# Antibody variants against a Microvirga VbhA domain antitoxin

Target, an antitoxin VbhA domain-containing protein from Microvirga: MTYSRDTTAISEITGQAVNTWSEEWQHECEARAVLKMSKEERDRFFNGKKDADGKTIDRGVISIRGLKSAEQIRTTVERMQVARG

Starting antibody Fv: VH: EVQLVQSGAEVKKPGASVKVSCKASGYTFTDYEMHWVRQAPGQGLEWIGGINLENGDEFYRRKFQGRVTMTADTSTSTVYMELSSLRSEDTAVYYCARGEEEDGPFDYWGQGTLVTVSS VL: DVQVTQSPSSLSASVGDRVTITCRSSESISLFSFRRGSSWYLHKPGKAPQLLIYEASKRASGVPDRFSGSGSGTDFTLTISSLQPEDFATYYCQQAYLSNYTFGQGTKVEIK

A model of the two together, with the target as the first chain:
Amino acid sequence: MTYSRDTTAISEITGQAVNTWSEEWQHECEARAVLKMSKEERDRFFNGKKDADGKTIDRGVISIRGLKSAEQIRTTVERMQVARG
Amino acid sequence: EVQLVQSGAEVKKPGASVKVSCKASGYTFTDYEMHWVRQAPGQGLEWIGGINLENGDEFYRRKFQGRVTMTADTSTSTVYMELSSLRSEDTAVYYCARGEEEDGPFDYWGQGTLVTVSS
Amino acid sequence: DVQVTQSPSSLSASVGDRVTITCRSSESISLFSFRRGSSWYLHKPGKAPQLLIYEASKRASGVPDRFSGSGSGTDFTLTISSLQPEDFATYYCQQAYLSNYTFGQGTKVEIK
Repeated sequence: MTYSRDTTAISEITGQAVNTWSEEWQHECEARAVLKMSKEERDRFFNGKKDADGKTIDRGVISIRGLKSAEQIRTTVERMQVARG
Repeated sequence: EVQLVQSGAEVKKPGASVKVSCKASGYTFTDYEMHWVRQAPGQGLEWIGGINLENGDEFYRRKFQGRVTMTADTSTSTVYMELSSLRSEDTAVYYCARGEEEDGPFDYWGQGTLVTVSS
Repeated sequence: DVQVTQSPSSLSASVGDRVTITCRSSESISLFSFRRGSSWYLHKPGKAPQLLIYEASKRASGVPDRFSGSGSGTDFTLTISSLQPEDFATYYCQQAYLSNYTFGQGTKVEIK
């Protein structure tokens, strides 16, 4: 089985095992990254960025995955902050 | 059958611009993104940017921002990449490649277009 | 922008050998490669690159089953279980996230 290894990890938020191929784990990894970002980096991560001519540099989570996905990540960031105390 | 056919080789002087075309056939053009990738002599593959053909959004690697423009003509199913202010390090084979939205792989590639920049 | 590092940069091997190539995302983005965004390509001089593996472990159409992909976190591997004469080429991993695509620097597989 070439892809079954490392299929679980321990959630920093719940302390319980989570499937590393799941959207839940993806959001936790994204939240961890967001917590290391500056305000400008967070804005670009969610909203993207355009150059002076209006051409897209970064598309952002909202444009690619929608508002619901962005809110799930924001909620996960809040939960991770609480878990870290 | 999906095919991506690119325009022919170009020889340019530093400071000029080049516009490479990529004509798509065999699928619904606006259902996919078109991406551009280059390989300079002795180097690896380098992603330049792409265009979402459903909504027209263009997105570029930061290194190329300001020098590259991607456009499309849906009536001919053709994507164009224009690179300006050419330098000798822009000498490379330029490929178009098709990808699905949301970070899809590049499943079909054009044959490549050699662009040579020399004084 | 994310840097993606392949290991090794080159290798020499014989027909029939098992070959493993590893791809790792840079420290500046610790988001692990998600299944959808992880791909492997084969490239021979004078030809366009060819997709081998997508979504970390799925073989593209027409790709022999000696090619397999696996991965966890930020580390992904391509394995060729029994190297064939047509497999001597340069292999590239690719990571894609939010329309940002990055290729590894490539691994040249040469005949010994």

The target site combines helical residues (Gln26, Glu30, Phe45, Val61, Ile64) with loop residues (Trp21, Thr56, Arg59). Initially, the light chain covers Trp21 and much of the helical surface, while both chains meet at Arg59. Antibody residues are labelled heavy or light and numbered sequentially along each chain.

All structures and outcomes here are computed predictions, and real binding may differ.

## 1. Light S30T/L98V/S99I

Light Ser30 has no steady contact. In CDR-L3, light Leu98 rests against target Phe45, Val61 and Ile64, and light Ser99 hydrogen-bonds to target Arg59. The variant is a poorer predicted binder than the start and cannot be placed reliably. A shorter hydrophobic side chain or a lost hydroxyl could be responsible.

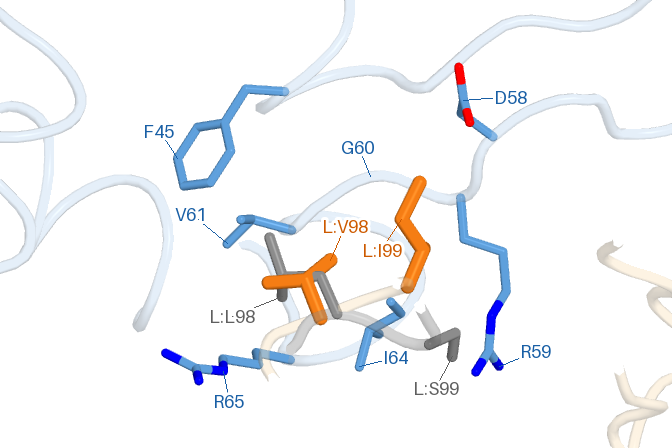
Light L98V/S99I near target Phe45, Arg59 and Ile64, with old side chains gray, new ones orange and target residues blue. In every panel, a dashed line is a polar contact in that particular model; a bond that most other predictions lack is treated as absent in the text.

## 2. Light N100G

Light Asn100 in CDR-L3 only grazes target Asp58. Glycine is predicted to be damaging, and the pose becomes uncertain. So faint a contact explains little, though glycine may loosen the loop.

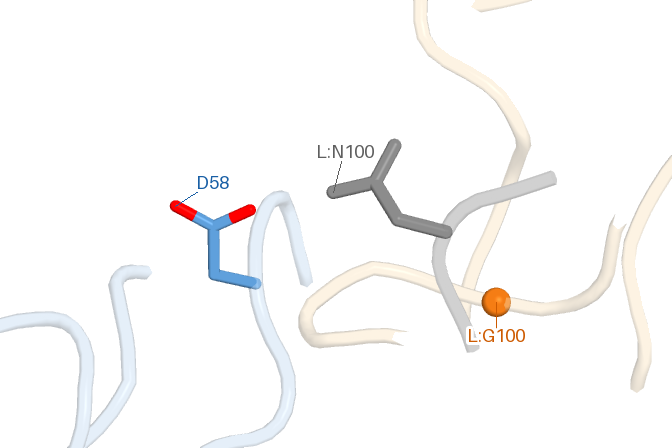
Light N100G near target Asp58.

## 3. Light R35P/R36K

In CDR-L1, light Arg35 lies against target Trp21, while light Arg36 has no steady partner. The pair leaves the antibody less likely to bind, by the model, with no dependable pose. Proline may distort the loop, but its effect is not isolated.

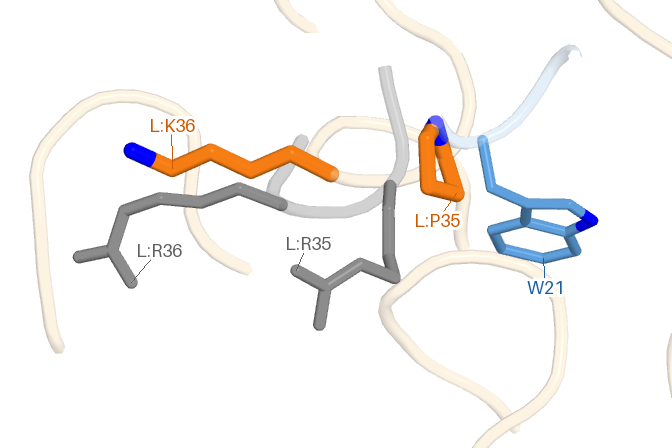
Light R35P/R36K near target Trp21.

## 4. Heavy N52Q/D57W

Both CDR-H2 residues brush target Arg59, and heavy Asp57 also skims target Thr56 and Ser63. The result is a poorer predicted binder whose placement is unresolved. Trading an acid for a bulky ring beside an arginine may be unfavorable.

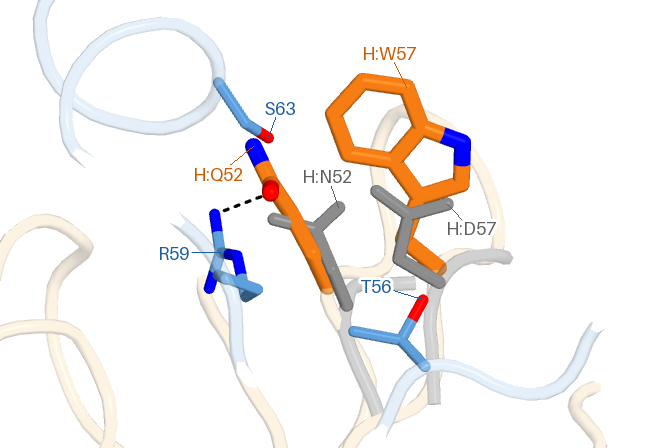
Heavy N52Q/D57W near target Thr56, Arg59 and Ser63.

## 5. Heavy E102I and light L98I/S99F

Heavy Glu102 in CDR-H3 touches target Ile64, light Leu98 covers the hydrophobic patch around it, and light Ser99 bonds to target Arg59. Together the edits are predicted to be damaging. No trustworthy pose emerges, but altered branching or the large phenylalanine may spoil the fit of CDR-L3.

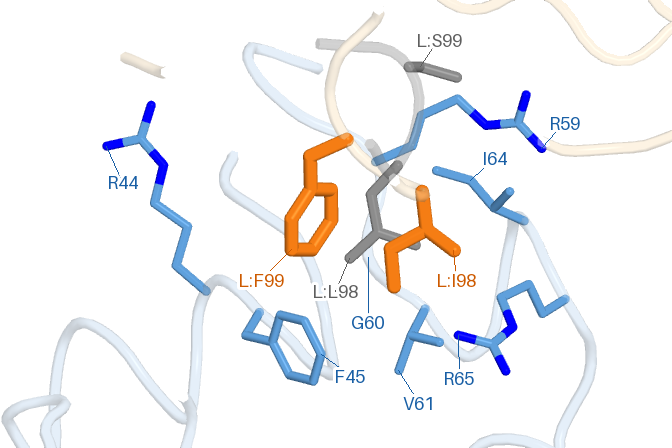
Light L98I/S99F near target Phe45, Arg59, Val61 and Ile64.

## 6. Light F34Y/S99M

Light Phe34 in CDR-L1 sits against target Gln26 and Glu30, and light Ser99 bonds to target Arg59. By the model, this variant is less likely to bind, so the start remains the best design so far. Its contacts are uncertain, though losing the serine hydroxyl is again a plausible cost.

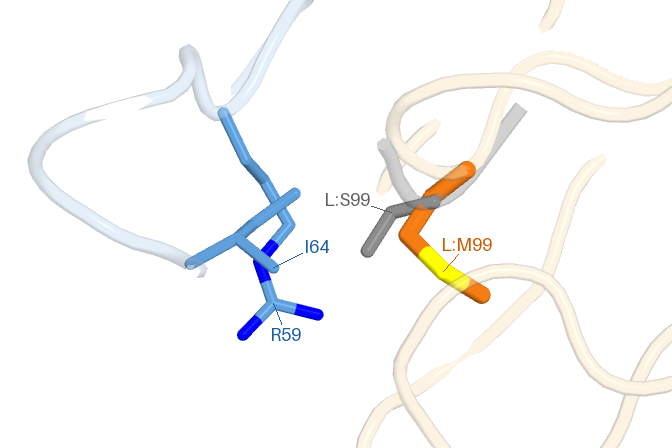
Light S99M near target Arg59 and Ile64.

## 7. Light F34Y/A56L

The same edit beside target Gln26 now accompanies one at light Ala56, which touches target Trp21 from CDR-L2. This is a better predicted binder, and both edits carry forward.

Light Tyr34 keeps the Gln26 contact, and light Leu56 meets Trp21. In the shifted pose, heavy Asp57 hydrogen-bonds to target Ser63 and light Ser33 also reaches Trp21. Leucine may cover the indole ring more fully, although neither edit is tested alone.

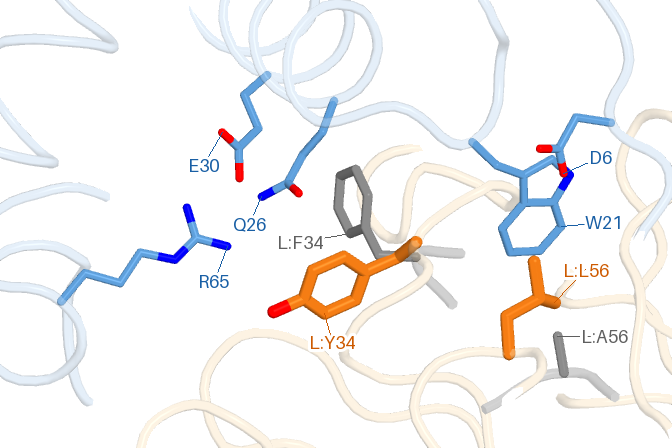
Light F34Y/A56L near target Trp21, Gln26 and Glu30.

## 8. Heavy E102K

Heavy Glu102 leans on target Ile64. Reversing its charge is predicted to be damaging relative to the step 7 design. Lysine only grazes target Ile64 and Arg65, the pose moves, and the newly gained heavy Asp57 and light Ser33 contacts disappear. Repulsion from Arg65 may contribute in this background.

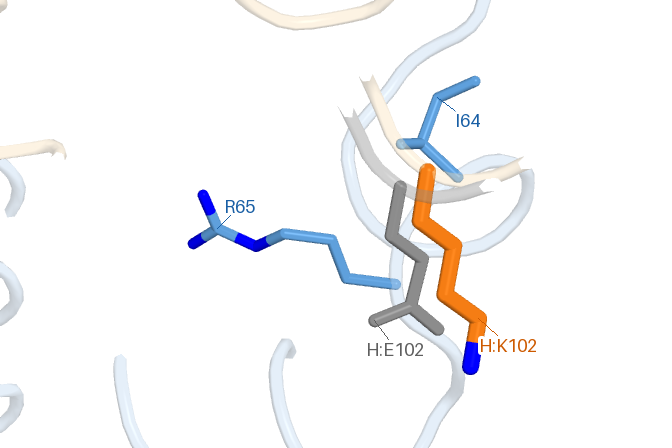
Heavy E102K near target Ile64 and Arg65.

## 9. Light Y34M

Light Tyr34 rests on target Gln26. Methionine gives a poorer predicted binder. It finds no steady partner, and as the pose shifts, light Ser33 and Phe76 leave target Trp21. An aromatic ring probably helps seat this loop.

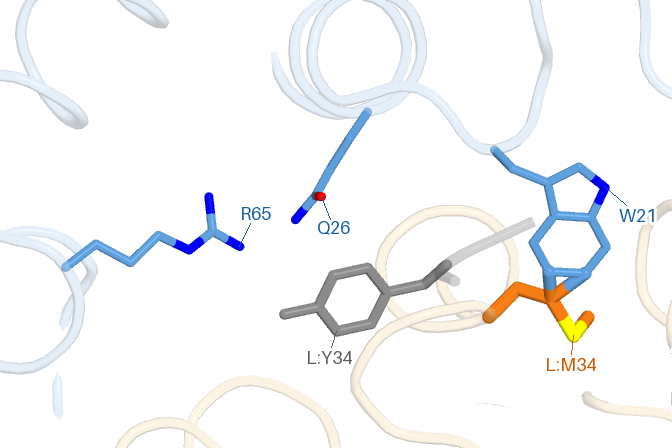
Light Y34M near target Trp21, Gln26 and Arg65.

## 10. Light S33Q/L56M

Both original residues contact target Trp21, and light Ser33 also hydrogen-bonds to the target Thr20 backbone. The model rates this variant less likely to bind. Glutamine makes only glancing contacts, methionine makes no steady ones, and heavy Asp57 loses its salt bridge to target Arg59. Longer, flexible side chains may fit poorly around Trp21.

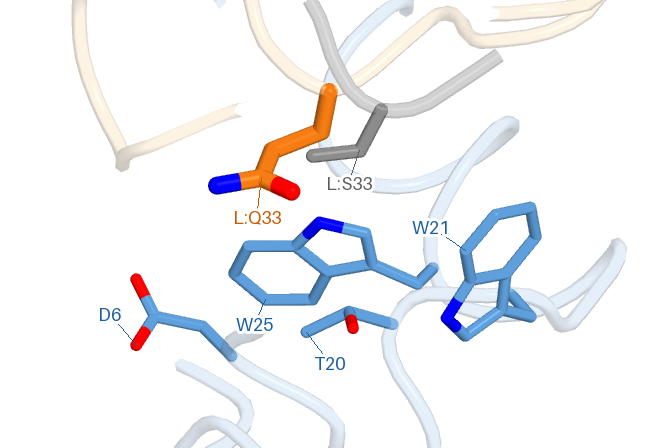
Light S33Q near target Asp6, Thr20, Trp21 and Trp25.

## 11. Heavy D57N and light L56N/R59W

Heavy Asp57 pairs with target Arg59 and bonds to target Ser63. Light Leu56 covers target Trp21, while light Arg59 has no steady contact. The combination is predicted to be severely damaging and yields no reliable pose. Neutralizing the acid and making the leucine position polar could weaken two separate anchors.

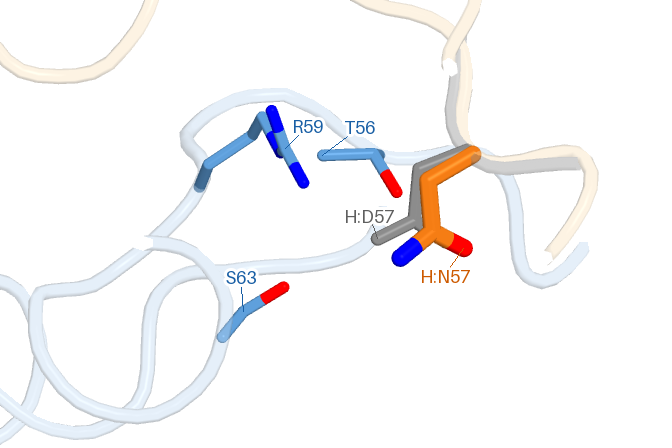
Heavy D57N laid onto the earlier design's pose, near target Thr56, Arg59 and Ser63.

## 12. Heavy F59Y

Heavy Phe59 in CDR-H2 lies against target Arg59. Adding a hydroxyl makes a poorer predicted binder. Tyrosine hydrogen-bonds to that arginine and touches target Thr56, but the pose shifts, losing the heavy Asp57 salt bridge and some packing around target Trp21. The new bond apparently does not repay those losses.

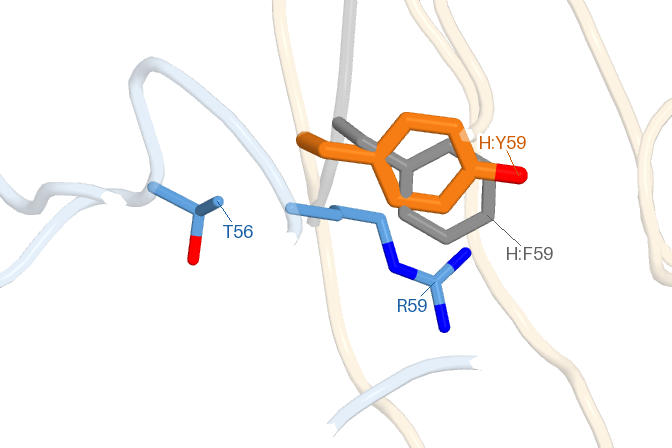
Heavy F59Y near target Thr56 and Arg59.

## 13. Heavy F59E

Here an acid replaces the same ring beside target Arg59. The variant is far less likely to bind, by the model, and its placement is uncertain. Heavy Glu33 and Asp57 already supply negative charge nearby, so the ring's packing may be worth more than another acid.

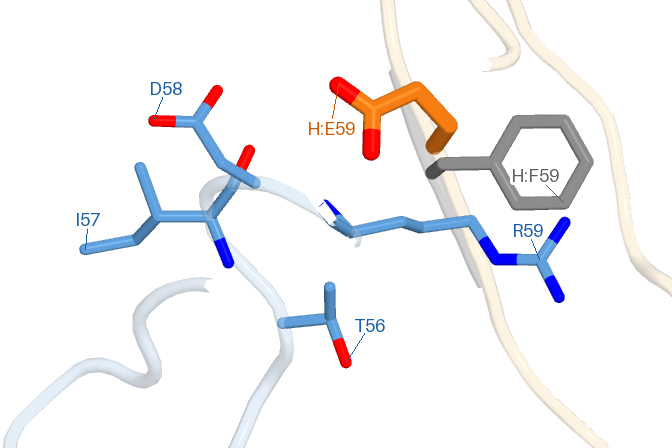
Heavy F59E laid onto the earlier design's pose, near target Thr56, Asp58 and Arg59.

## 14. Heavy D57E/E102K and light I29P

Heavy Asp57 engages target Arg59 and Ser63, heavy Glu102 touches target Ile64, and light Ile29 in CDR-L1 touches target Ala33. The result is a far better predicted binder and becomes the best design so far.

Heavy Glu57 forms salt bridges with both target Lys50 and Arg59 and hydrogen-bonds to target Thr56. Heavy Lys102 and light Pro29 keep their predecessors' contacts, while light Tyr97 gains target Phe45. Glutamate's extra reach is an attractive explanation, especially as E102K alone was unfavorable, but the credit cannot be assigned to one edit.

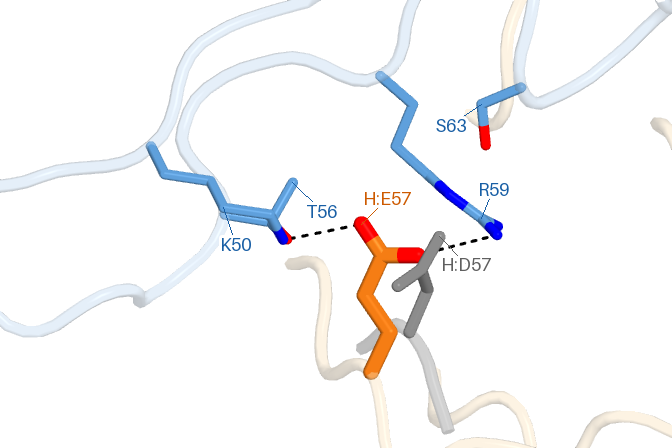
Heavy D57E near target Lys50, Thr56, Arg59 and Ser63.

## 15. Heavy N55D

Heavy Asn55 in CDR-H2 has no steady target contact. Aspartate is predicted to be advantageous and is kept. It has no partner either, but heavy Lys102 now bonds to the target Ser63 backbone, despite nearing the like-charged target Arg59, and heavy Asp103 meets target Ile64. The effect seems indirect, perhaps electrostatic.

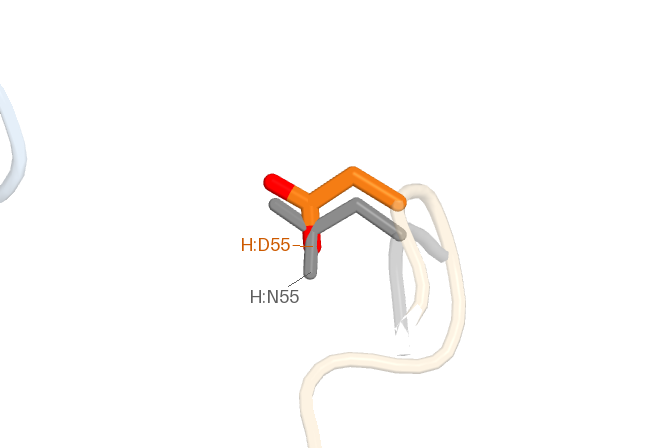
Heavy N55D, with no target residue close enough to be drawn.

## 16. Light P29I/R35P/L56A

In the step 15 design, light Pro29 has no steady contact, light Arg35 bonds to the target Trp21 backbone, and light Leu56 lies against that tryptophan. These edits produce a far poorer predicted binder.

Light Pro35 touches Trp21 without the hydrogen bond, and light Ala56 and Ile29 lack partners. The pose shifts, breaking bonds to the target Thr20 and Asp6 backbones. A weakened grip around Trp21 is the likely cause.

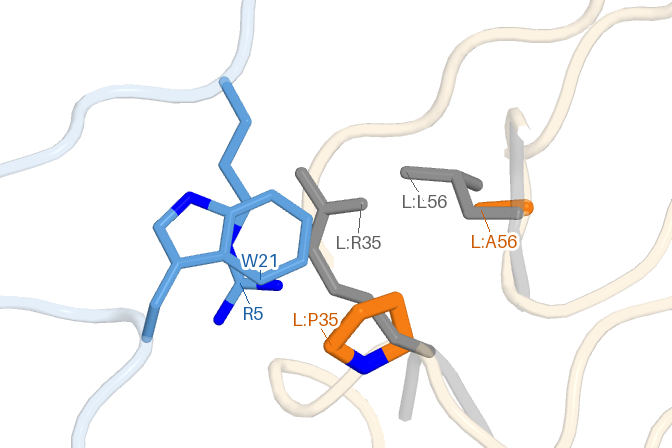
Light R35P/L56A near target Arg5 and Trp21, with the old binder laid onto the new pose.

## 17. Heavy K102D and light P29N

Heavy Lys102 contacts target Ser63 and Ile64, whereas light Pro29 has no steady partner. Binding becomes less likely, by the model. Aspartate only skims target Ile64 and Arg65, asparagine finds no partner, and heavy Asp103 loses Ile64. Since glutamate and lysine can each reach Ile64, length may matter here more than charge.

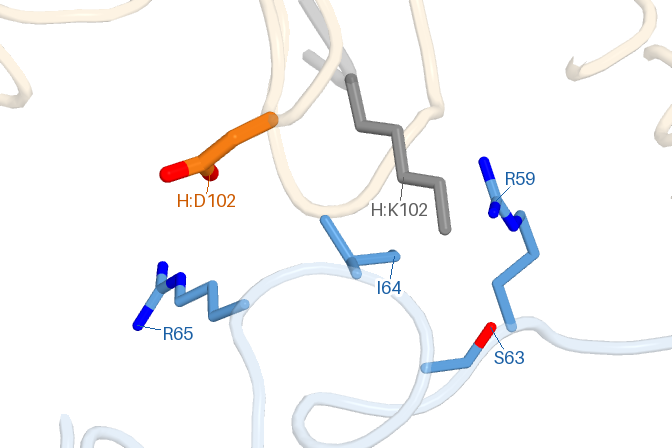
Heavy K102D near target Arg59, Ser63, Ile64 and Arg65.

## 18. Light Y97F

Light Tyr97 in CDR-L3 hydrogen-bonds to target Glu30 and rests against it and target Phe45. Removing the hydroxyl is predicted to be severely damaging. Phenylalanine retains only Phe45, and CDR-L1 loses its bonds to the target Thr20 and Trp21 backbones. The Glu30 bond probably helps position the wider light-chain interface.

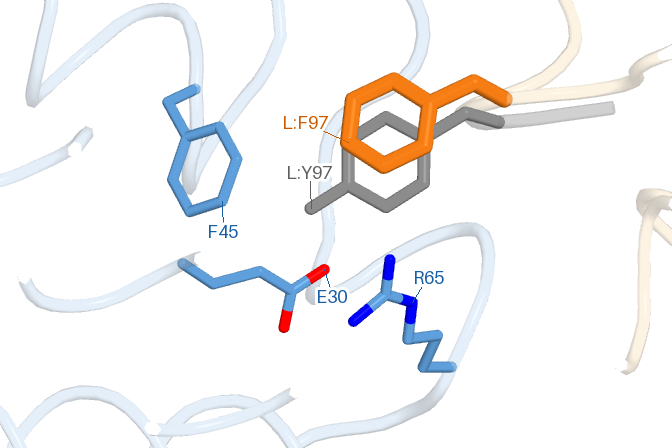
Light Y97F near target Glu30, Phe45 and Arg65.

## What the predictions favor

The best design overall comes from step 15 and is a far better predicted binder than the start. It carries heavy N55D/D57E/E102K and light I29P/F34Y/A56L.

Final sequence: VH: EVQLVQSGAEVKKPGASVKVSCKASGYTFTDYEMHWVRQAPGQGLEWIGGINLEDGEEFYRRKFQGRVTMTADTSTSTVYMELSSLRSEDTAVYYCARGEEKDGPFDYWGQGTLVTVSS VL: DVQVTQSPSSLSASVGDRVTITCRSSESPSLFSYRRGSSWYLHKPGKAPQLLIYELSKRASGVPDRFSGSGSGTDFTLTISSLQPEDFATYYCQQAYLSNYTFGQGTKVEIK

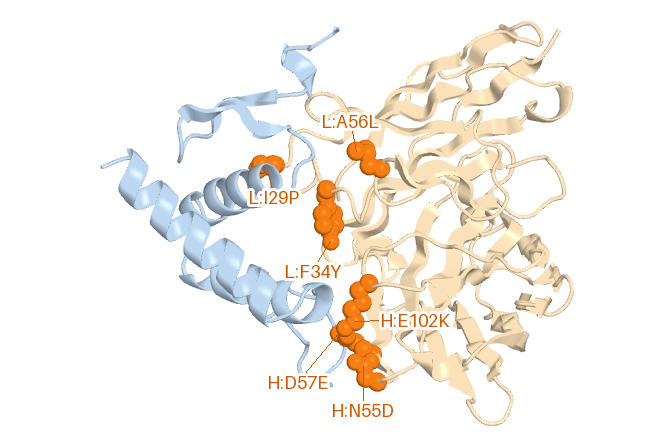
The final complex, with the target pale blue, the binder pale orange and side chains that differ from the start as orange spheres.

Around target Lys50 and Arg59, the predictions favor acids beside a plain aromatic ring: heavy Glu33, Glu57 and Phe59, with heavy Asp55 apparently helping indirectly. On the helical surface, they favor the hydroxyl of light Tyr97 for target Glu30 and a ring at light 34 for target Gln26.

With less certainty, because the edits came in groups, they favor light Leu98 on the hydrophobic patch, light Leu56 on target Trp21, and small hydrogen-bonding serines at light 33 and 99. Heavy 102 seems to need enough length to reach target Ile64, though lysine succeeds only alongside other edits.

The predictions argue against tyrosine or glutamate at heavy 59, phenylalanine at light 97, methionine at light 34, glycine at light 100 and probably proline at light 35.